# Side-chain swaps in an antibody Fv against a Motilibacter dehydratase

The starting design is an antibody Fv modelled against 4a-hydroxytetrahydrobiopterin dehydratase from Motilibacter, with both chains touching the target.

Target sequence: MADLTPEDVAKALERLPGWSGGTDRISRTVPCLPEGLLDRVHAAEEELDHHVVVEQGVGGTALVAWTHSRGCVTDRDVELALRINALLDHPGA

Starting design: VH: EVQLVESGGGLIQPGGSLRLSCSASEFSYNVRYETWVRQAPGKGLEWVSIIYNTGFISYADSVKGRFSISRDDSRNTLYLQMNSLRAEDTAVYYCARKESEEDESGEDVQKVIWGQGTMVTVSS VL: QSALTQPPSASGSPGQSVTISCTGTRSIVISDDDVSWYQQHPGKAPKLIISEGNIRPSGVPARFSGSKSGNRASLTVSGLQTEDEADYYCSSFDYRKAIFVFGTGTKVTVL

Folding the sequences together gives this model.
């Protein structure tokens, strides 16, 4: 598990449409999370042994990733974010 | 070697306020977070508040709105402002600092430095 | 209040192994990058002995090891010594409240 520099985060975000943030955290807000998709996200979290904080708000559901033991974004957060994007792109698959 | 020393504990009435201080003997570039942890007499440990090196702050629900964590980098000191104190806030309060270091293989290894604690007693 | 569940006590003779469990909840998930273990002797501050599930800080003896299976973390103390008699706490992150929490604590007695 490796801490990401500001350059690393910027480069990772180029591969993560819908995600934004910095070295402290990255997040994606989904206005209408498809029913059952959060269960598939939880399954991916268990497989990767890494988790997001889920925040409900006016703009929808925010999925927030950072590595709590490190206090910053790591390569583990990016890997989970990529998996979540794959689930969001293919919600019925 | 970094040492942390808490001060500011004591006896206070319910509804009162105290400010705890945690002075560090050395500055460190490797701080991940600083935290207050408390332990009521004969009870287990409780996370109270965390301030990350990024500036992100979190509080336990039991203290939200009453306690405020802060730091003064020029004094190398962590603070906990405790307002509207209640009997259930009675505890030894520890400050702690989590740092990272690399081992001989270049792997990131975490360590936590603790103060010796300061006693806060909230009683009529 | 939700907390990580630990057995209240464990014991062993010198040279034996003791294993302490730490069971998560729905929101306090056992993950290697969130799990840590602390040792506390009477009247003393806690000491970090395992970080990120299985990493020992400098100066922690190799007889301390961490592992996990499902939503349960384990601390194993092999080659038990008299100075290992202490309280042990696990800690992990509560994803609903966005803060770390401690386990209920385990008192280890060396017989």
């Amino acid at each position: 598990m490796a801490d990401l520099t500001p350059e690393d985060v910027a480069k990772a975000l180029e591969r993560l449409p819908g995600w934004s943030g910095g070295t402290d955290r990255i997040s994606r807000t989904v206005p209408c999370l498809p029913e059952g998709l959060l269960d598939r996200v939880h399954a991916a979290e268990e497989e990767l042994d890494h988790h997001v904080v889920v925040e409900q708000g006016v703009g929808g559901t925010a999925l927030v990733a950072w590595t709590h033991s490190r206090g910053c974004v790591t390569d583990r957060d990016v890997e989970l974010a990529l998996r979540i994007n794959a689930l969001l792109d293919h919600p019925g698959a | 070697e970094v040492q942390l020393v808490e001060s500011g504990g004591g006896l206070i009435q319910p509804g009162g306020s105290l400010r705890l201080s945690c002075s560090a003997s050395e500055f460190s570039y490797n701080v991940r977070y600083e935290t207050w942890v408390r332990q009521a007499p004969g009870k287990g440990l409780e996370w109270v508040s965390i301030i990350y090196n990024t500036g992100f702050i979190s509080y336990a629900d039991s203290v939200k709105g009453r306690f405020s964590i802060s730091r003064d980098d020029s004094r190398n000191t962590l603070y906990l402002q405790m307002n509207s104190l209640r009997a259930e806030d009675t505890a030894v309060y520890y400050c702690a600092r989590k740092e990272s270091e690399e081992d001989e293989s270049g792997e990131d290894v975490q360590k936590v430095i603790w103060g010796q604690g300061t006693m806060v007693t909230v009683s009529s | 209040q939700s907390a990580l569940t630990q057995p209240p006590s464990a014991s062993g003779s010198p040279g034996q192994s003791v294993t302490i469990s730490c069971t998560g909840t729905r929101s306090i998930v056992i993950s290697d990058d969130d799990v840590s273990w602390y040792q506390q002797h009477p009247g003393k501050a806690p000491k970090l002995i395992i970080s990120e599930g299985n990493i020992r800080p400098s100066g922690v003896p190799a007889r301390f090891s961490g592992s996990k299976s499902g939503n349960r973390a384990s601390l194993t103390v092999s080659g038990l010594q008299t100075e290992d008699e202490a309280d042990y706490y696990c800690s992990s992150f509560d994803y609903r409240k966005a803060i770390f929490v401690f386990g209920t604590g385990t008192k280890v007695t060396v017989l």

Binder residues are labelled heavy or light, and unlabelled residues belong to the target. Numbering is sequential along each chain and follows no antibody scheme. All structures and effects come from computation, not experiment.

Heavy R32 forms a salt bridge with D3 and lies against R70, which pairs with heavy D108 and light E52. CDR-H2 covers D24, R25, W66 and G71. CDR-L1 runs along D49, H50 and H51, while light F93, Y95 and F100 in CDR-L3 surround H68. Each trial modifies the best design so far, called the parent.

## 1. Heavy Y52S and light V29T

Against the target, the heavy Y52S and light V29T variant is predicted to perform worse than the parent. Serine gives up the tyrosine's packing on G71, whereas threonine, similar in shape to valine, stays against H51. Light-chain hydrogen bonds to D49 and H68 also disappear, and new contacts from heavy Y33 and T54 apparently do not compensate.

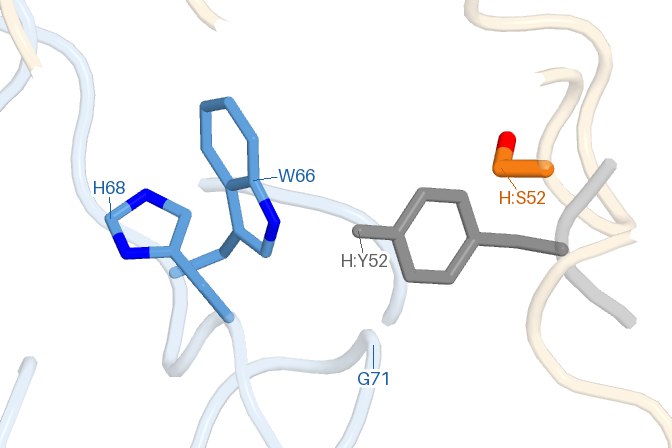
Heavy Y52S is shown with the old side chain in gray, the new one in orange, and target residues W66, H68 and G71 in blue. These views use one predicted model apiece and draw its polar contacts as dashes; only those that persist from model to model count as bonds in the text.

## 2. Heavy Y52I and light D32N/F93W/Y95R

With heavy Y52I and light D32N/F93W/Y95R, the modelled interaction loses much of its strength. No reliable pose emerges. A larger ring may crowd W66 and H68, and arginine may be a poor match for hydrophobic V52 and V53, but no swap is isolated.

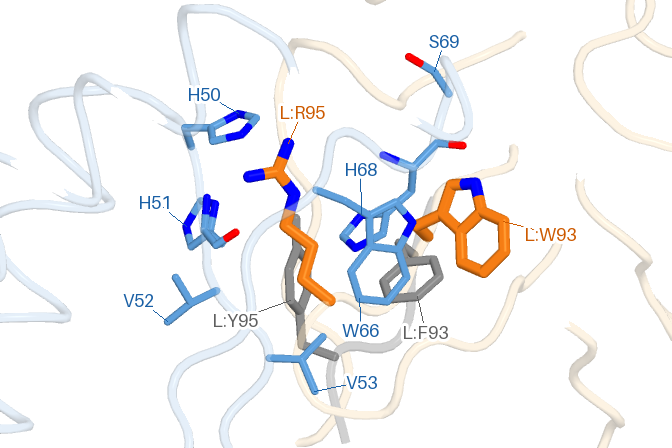
Light Y95R and F93W are overlaid on the parent's pose near H51, V53, W66 and H68.

## 3. Light V29G/F93G

Under light V29G/F93G, predicted affinity goes down. The variant's placement is uncertain, but the swaps delete side chains that rested on H51, W66 and H68. Lost packing and more flexible loops are both plausible causes.

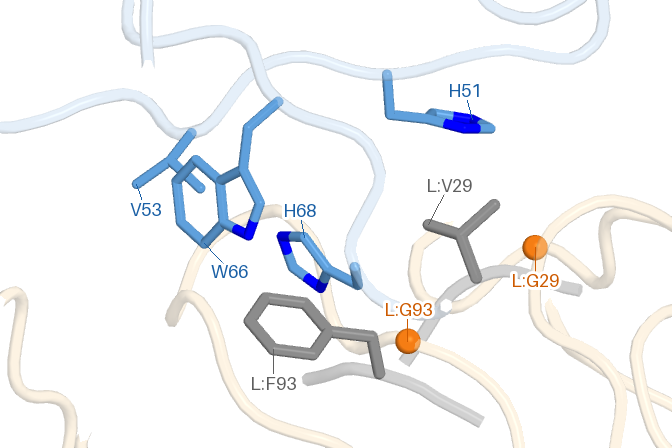
Light F93G and V29G appear with H51, V53, W66 and H68.

## 4. Light D33W/E52G

Carrying light D33W/E52G, the binder is expected to bind far less readily. In the parent, light D33 hydrogen-bonds to H50, and light E52 engages S69 and R70. The variant cannot be placed reliably; removing both carboxylates probably leaves this polar patch short of partners.

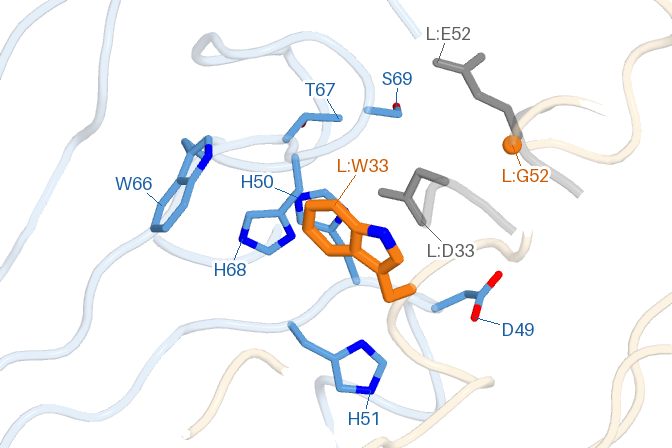
Light D33W and E52G are overlaid on the parent's pose near H50, H68 and S69.

## 5. Heavy Y33F and light I30F/S31R/D32P

Heavy Y33F with light I30F/S31R/D32P renders the binder far less sticky in the model. The first two positions only graze the target in the parent, while light S31 and D32 hydrogen-bond to D49. Proline restricts the backbone and lacks an amide hydrogen, so it may disrupt that arrangement, though no dependable pose confirms this.

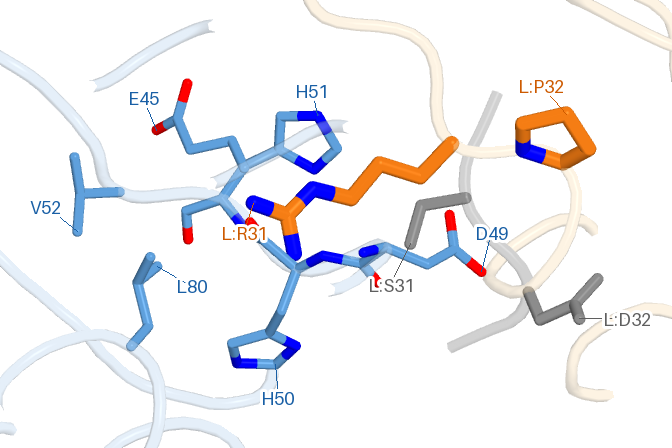
Light S31R and D32P are overlaid on the parent's pose beside D49, H50 and H51.

## 6. Heavy R32Q/Y52S

The heavy R32Q/Y52S variant is computed to perform worse than the parent. Its contacts are unresolved, but neutral glutamine cannot keep the salt bridge to D3, and serine again removes the ring that covered G71.

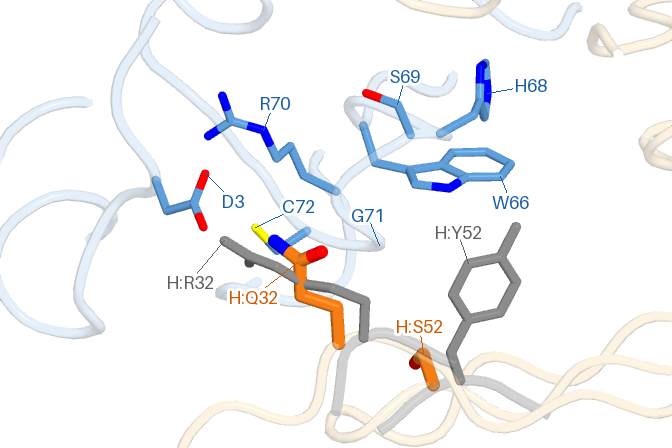
Heavy R32Q and Y52S appear with D3, R70 and G71.

## 7. Light S31H/F100Y

With light S31H/F100Y, the predicted interaction weakens sharply. One swap enlarges a hydrogen-bonding partner of D49, and the other adds a hydroxyl to a ring lying against H68. Either site may lack room, but the binding geometry is too uncertain to tell.

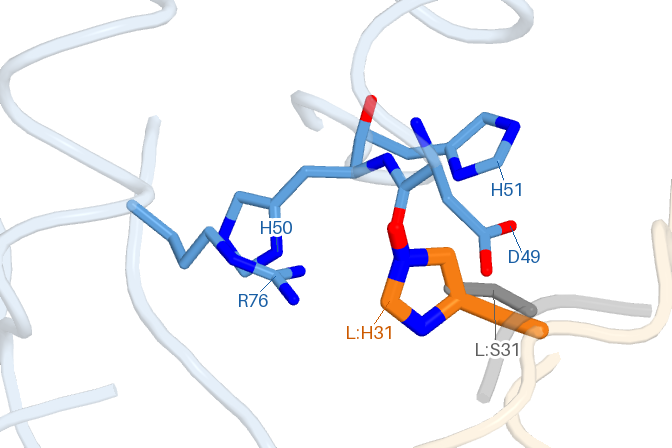
Light S31H is shown near D49, H50, H51 and R76.

## 8. Heavy N53R and light Y95V

Under heavy N53R and light Y95V, predicted affinity goes up, and the variant becomes the parent. The contacts do not readily explain why. The arginine finds no lasting partner, and valine only brushes the H51 to V53 stretch and H68, where tyrosine had packed. Light D34 gains packing on H68, while light S31 trades its hydrogen bonds to D49 for simple contact.

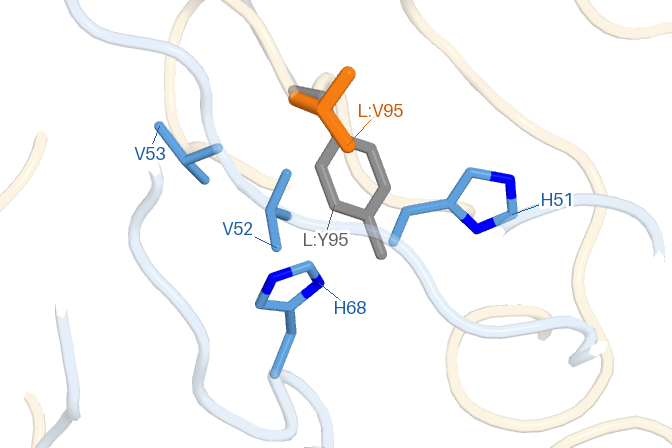
Light Y95V appears with H51, V52, V53 and H68.

## 9. Heavy R32I/Y52F

Carrying heavy R32I/Y52F, the binder is predicted to engage the target far less readily. There is no trustworthy pose, but lost polar groups are a plausible cause. Isoleucine cannot pair with D3, and phenylalanine lacks the hydroxyl available for the current parent's hydrogen bond to the H68 backbone.

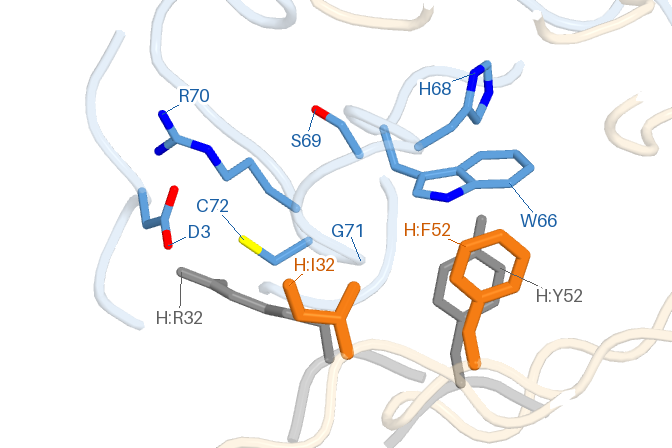
Heavy R32I and Y52F are shown with D3, H68, R70 and G71.

## 10. Heavy R32D and light S31T

Heavy R32D with light S31T makes the modelled binder much less sticky. Aspartate still touches R70 but loses the hydrogen bond to its backbone, and it faces D3 with a like charge where there was a salt bridge. Threonine keeps the contact with D49, and light V29 slips off H51. The charge reversal seems the likelier cause, although it is not tested alone.

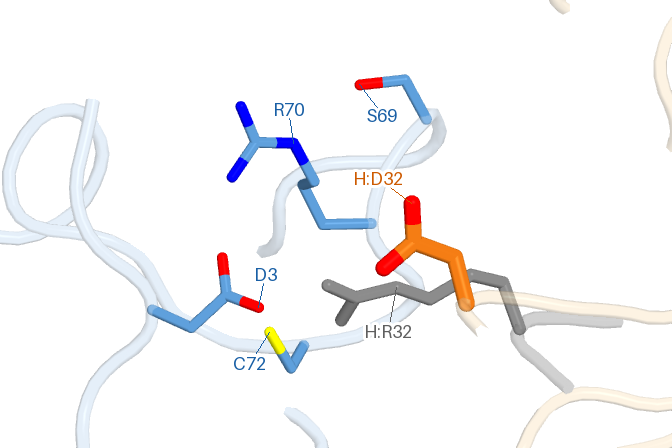
Heavy R32D appears with D3, S69, R70 and C72.

## 11. Heavy R32Y/F56R and light D32R/F93G

The heavy R32Y/F56R and light D32R/F93G variant is predicted to perform about on par with the parent, which is retained. Tyrosine keeps the packing on R70, while heavy R53 takes over the D3 salt bridge and the hydrogen bond to the R70 backbone, perhaps cushioning the loss of heavy R32.

The new arginines approach like charges at R25 and R76, but heavy R56 still touches W66 and light R32 keeps the backbone bond to D49. Light G93 scarcely reaches H68, so the ring there is dispensable in this combination.

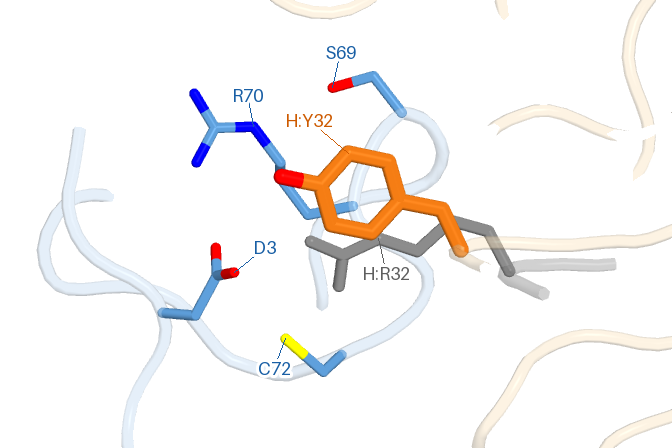
Heavy R32Y is shown near D3, S69, R70 and C72.

## 12. Heavy Y33N and light F93N

With heavy Y33N and light F93N, the computed interaction is far weaker, and no clear pose results. Small amides replace a ring at the edge of H68 and S69 and another against W66 and H68. Since trial 11 tolerates losing light F93, heavy Y33 may matter more than its faint contacts suggest, perhaps by supporting nearby loops.

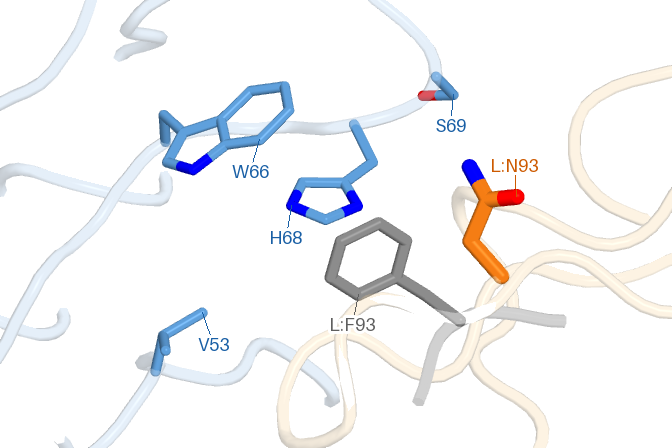
Light F93N appears with V53, W66, H68 and S69.

## 13. Heavy Y52W/T54D and light R96K/A98Q

Under heavy Y52W/T54D and light R96K/A98Q, predicted affinity rises, and all four swaps are carried forward. The broad tryptophan ring gives up the tyrosine's hydrogen bond but spans W66, H68 and G71. Heavy D54 forms a salt bridge with R25, and its closeness to acidic D24 may be offset by a new bridge from heavy R53 to D24.

Light Q98 reaches farther than alanine, lying against V53 and hydrogen-bonding to E55, while light K96 has no stable contact. Heavy R32 adds packing on G71 and C72, and light E52 releases S69. The gain cannot be assigned to any one swap.

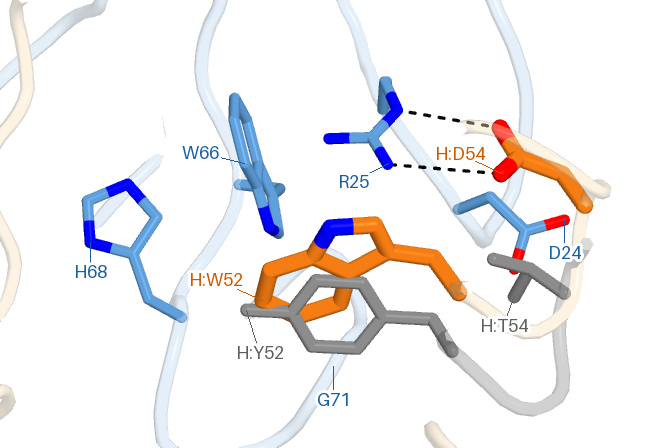
Heavy Y52W and T54D are shown with D24, R25, W66, H68 and G71.

## 14. Heavy Q110E and light D34Q/F93Q/V95L

Carrying heavy Q110E and light D34Q/F93Q/V95L, the binder is expected to bind less readily. Despite its complementary charge, heavy E110 largely loses contact with R70. Light Q34 and Q93 form hydrogen bonds around H68, and light L95 reaches H51, but light Q93 leaves W66 and heavy R32 leaves G71 and C72. The new bonds may not repay the lost packing.

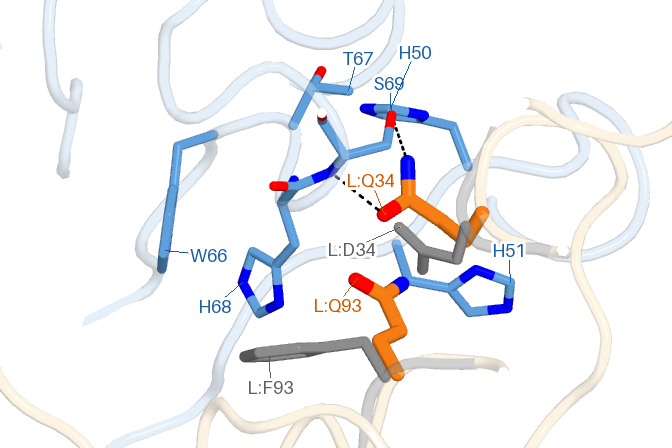
Light D34Q and F93Q appear with W66, H68 and S69.

## 15. Heavy F56I and light D32S

Heavy F56I with light D32S renders the binder stickier in the model, and this variant becomes the parent. Serine keeps the backbone hydrogen bond to D49 and replaces a like charge with a further hydrogen bond, a plausible source of the gain. Isoleucine preserves the packing on R25, which heavy W52 now joins, so either swap may contribute.

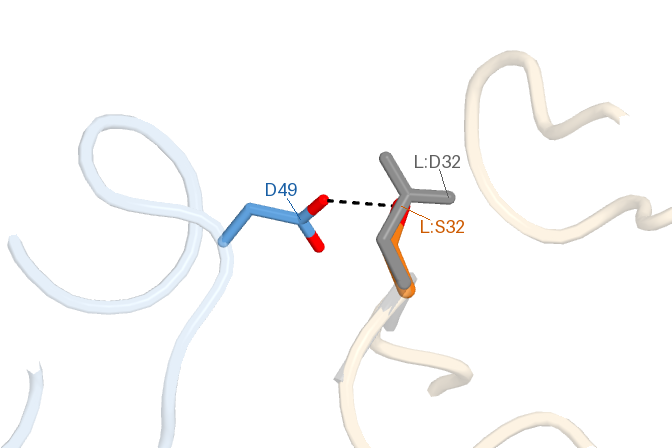
Light D32S is shown beside D49.

## 16. Light S32K/D33G/D34S/Q98R

The light S32K/D33G/D34S/Q98R variant is predicted to perform far worse than the parent. It has no reliable placement. The swaps replace side chains bonded to D49, H50, R76, H68 and E55, and positive charges near acidic D49 and E55 apparently cannot make up for that network.

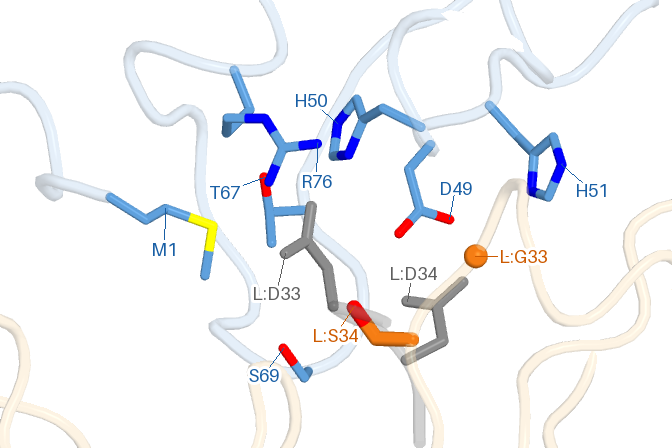
Light D33G and D34S are overlaid on the parent's pose near M1, H50, S69 and R76.

## 17. Heavy Q110I and light V29K

With heavy Q110I and light V29K, the modelled interaction loses strength. Isoleucine rests on R70 as glutamine did, and lysine, like valine, only skims H51, with an added faint touch on E46. These small changes do not explain the decline.

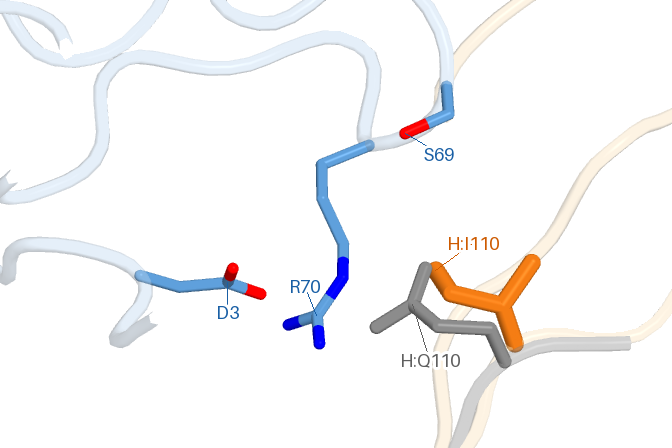
Heavy Q110I appears with D3, S69 and R70.

## 18. Heavy I57T/K98T

Under heavy I57T/K98T, predicted affinity holds roughly steady, and the parent is kept. Heavy position 57 has no persistent contact before or after. Heavy T98 loses the lysine's hydrogen bond to the S69 backbone, and contacts with R70 thin out. Heavy Y33 now engages S69 and G71, possibly balancing these losses.

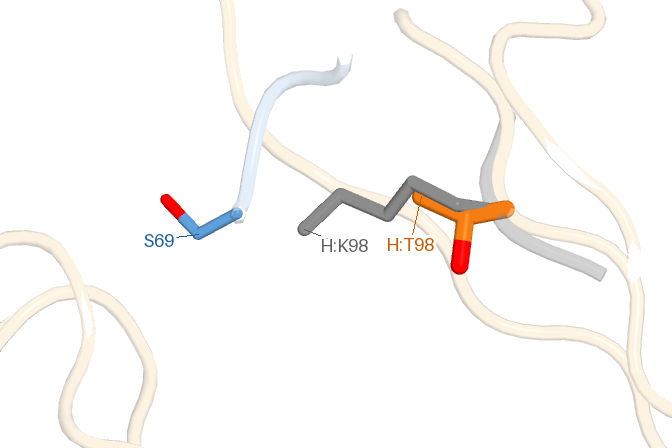
Heavy K98T is shown beside S69.

## The final design and what the target favors

The best design comes from trial 15 and carries heavy Y52W/N53R/T54D/F56I and light D32S/Y95V/R96K/A98Q. It is predicted to bind far better than the start, with a confidently modelled interface.

Final design: VH: EVQLVESGGGLIQPGGSLRLSCSASEFSYNVRYETWVRQAPGKGLEWVSIIWRDGIISYADSVKGRFSISRDDSRNTLYLQMNSLRAEDTAVYYCARKESEEDESGEDVQKVIWGQGTMVTVSS VL: QSALTQPPSASGSPGQSVTISCTGTRSIVISSDDVSWYQQHPGKAPKLIISEGNIRPSGVPARFSGSKSGNRASLTVSGLQTEDEADYYCSSFDVKKQIFVFGTGTKVTVL

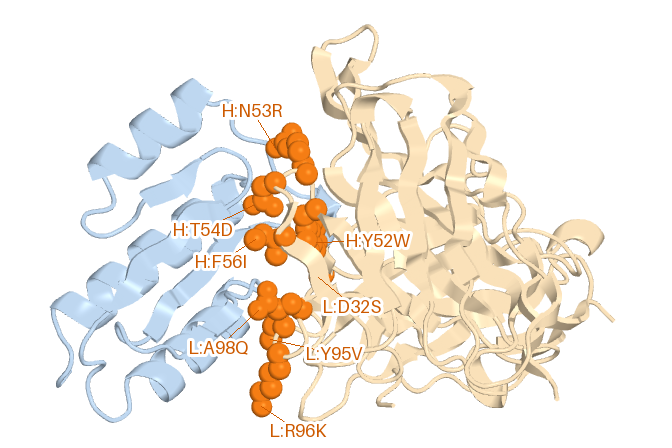
The final complex shows the target in pale blue, the binder in pale orange, and side chains that differ from the start as orange spheres.

Because every trial combines swaps, preferences at single positions are inferences. On the heavy chain, the predictions favor an arginine that reaches D3 and the R70 backbone, normally heavy R32, and a broad aromatic at heavy 52 across W66, H68 and G71. Heavy R53 and D54 supply complementary charges to D24 and R25, and isoleucine suffices for packing at heavy 56.

On the light chain, they favor a small hydrogen-bond donor at light 32 facing D49, along with acids at light 33 for H50 and R76, light 34 for H68, and light 52 for R70. Light F93 and F100 pack around H68, a compact valine serves at light 95, and light Q98 reaches E55.

The predictions argue against leaving D3 without a positive partner, facing it with an acid, enlarging light S31, or stripping the carboxylates at light 33, 34 and 52. Variants that replace light V29 or heavy Y33, or shrink heavy 52, also consistently fall behind.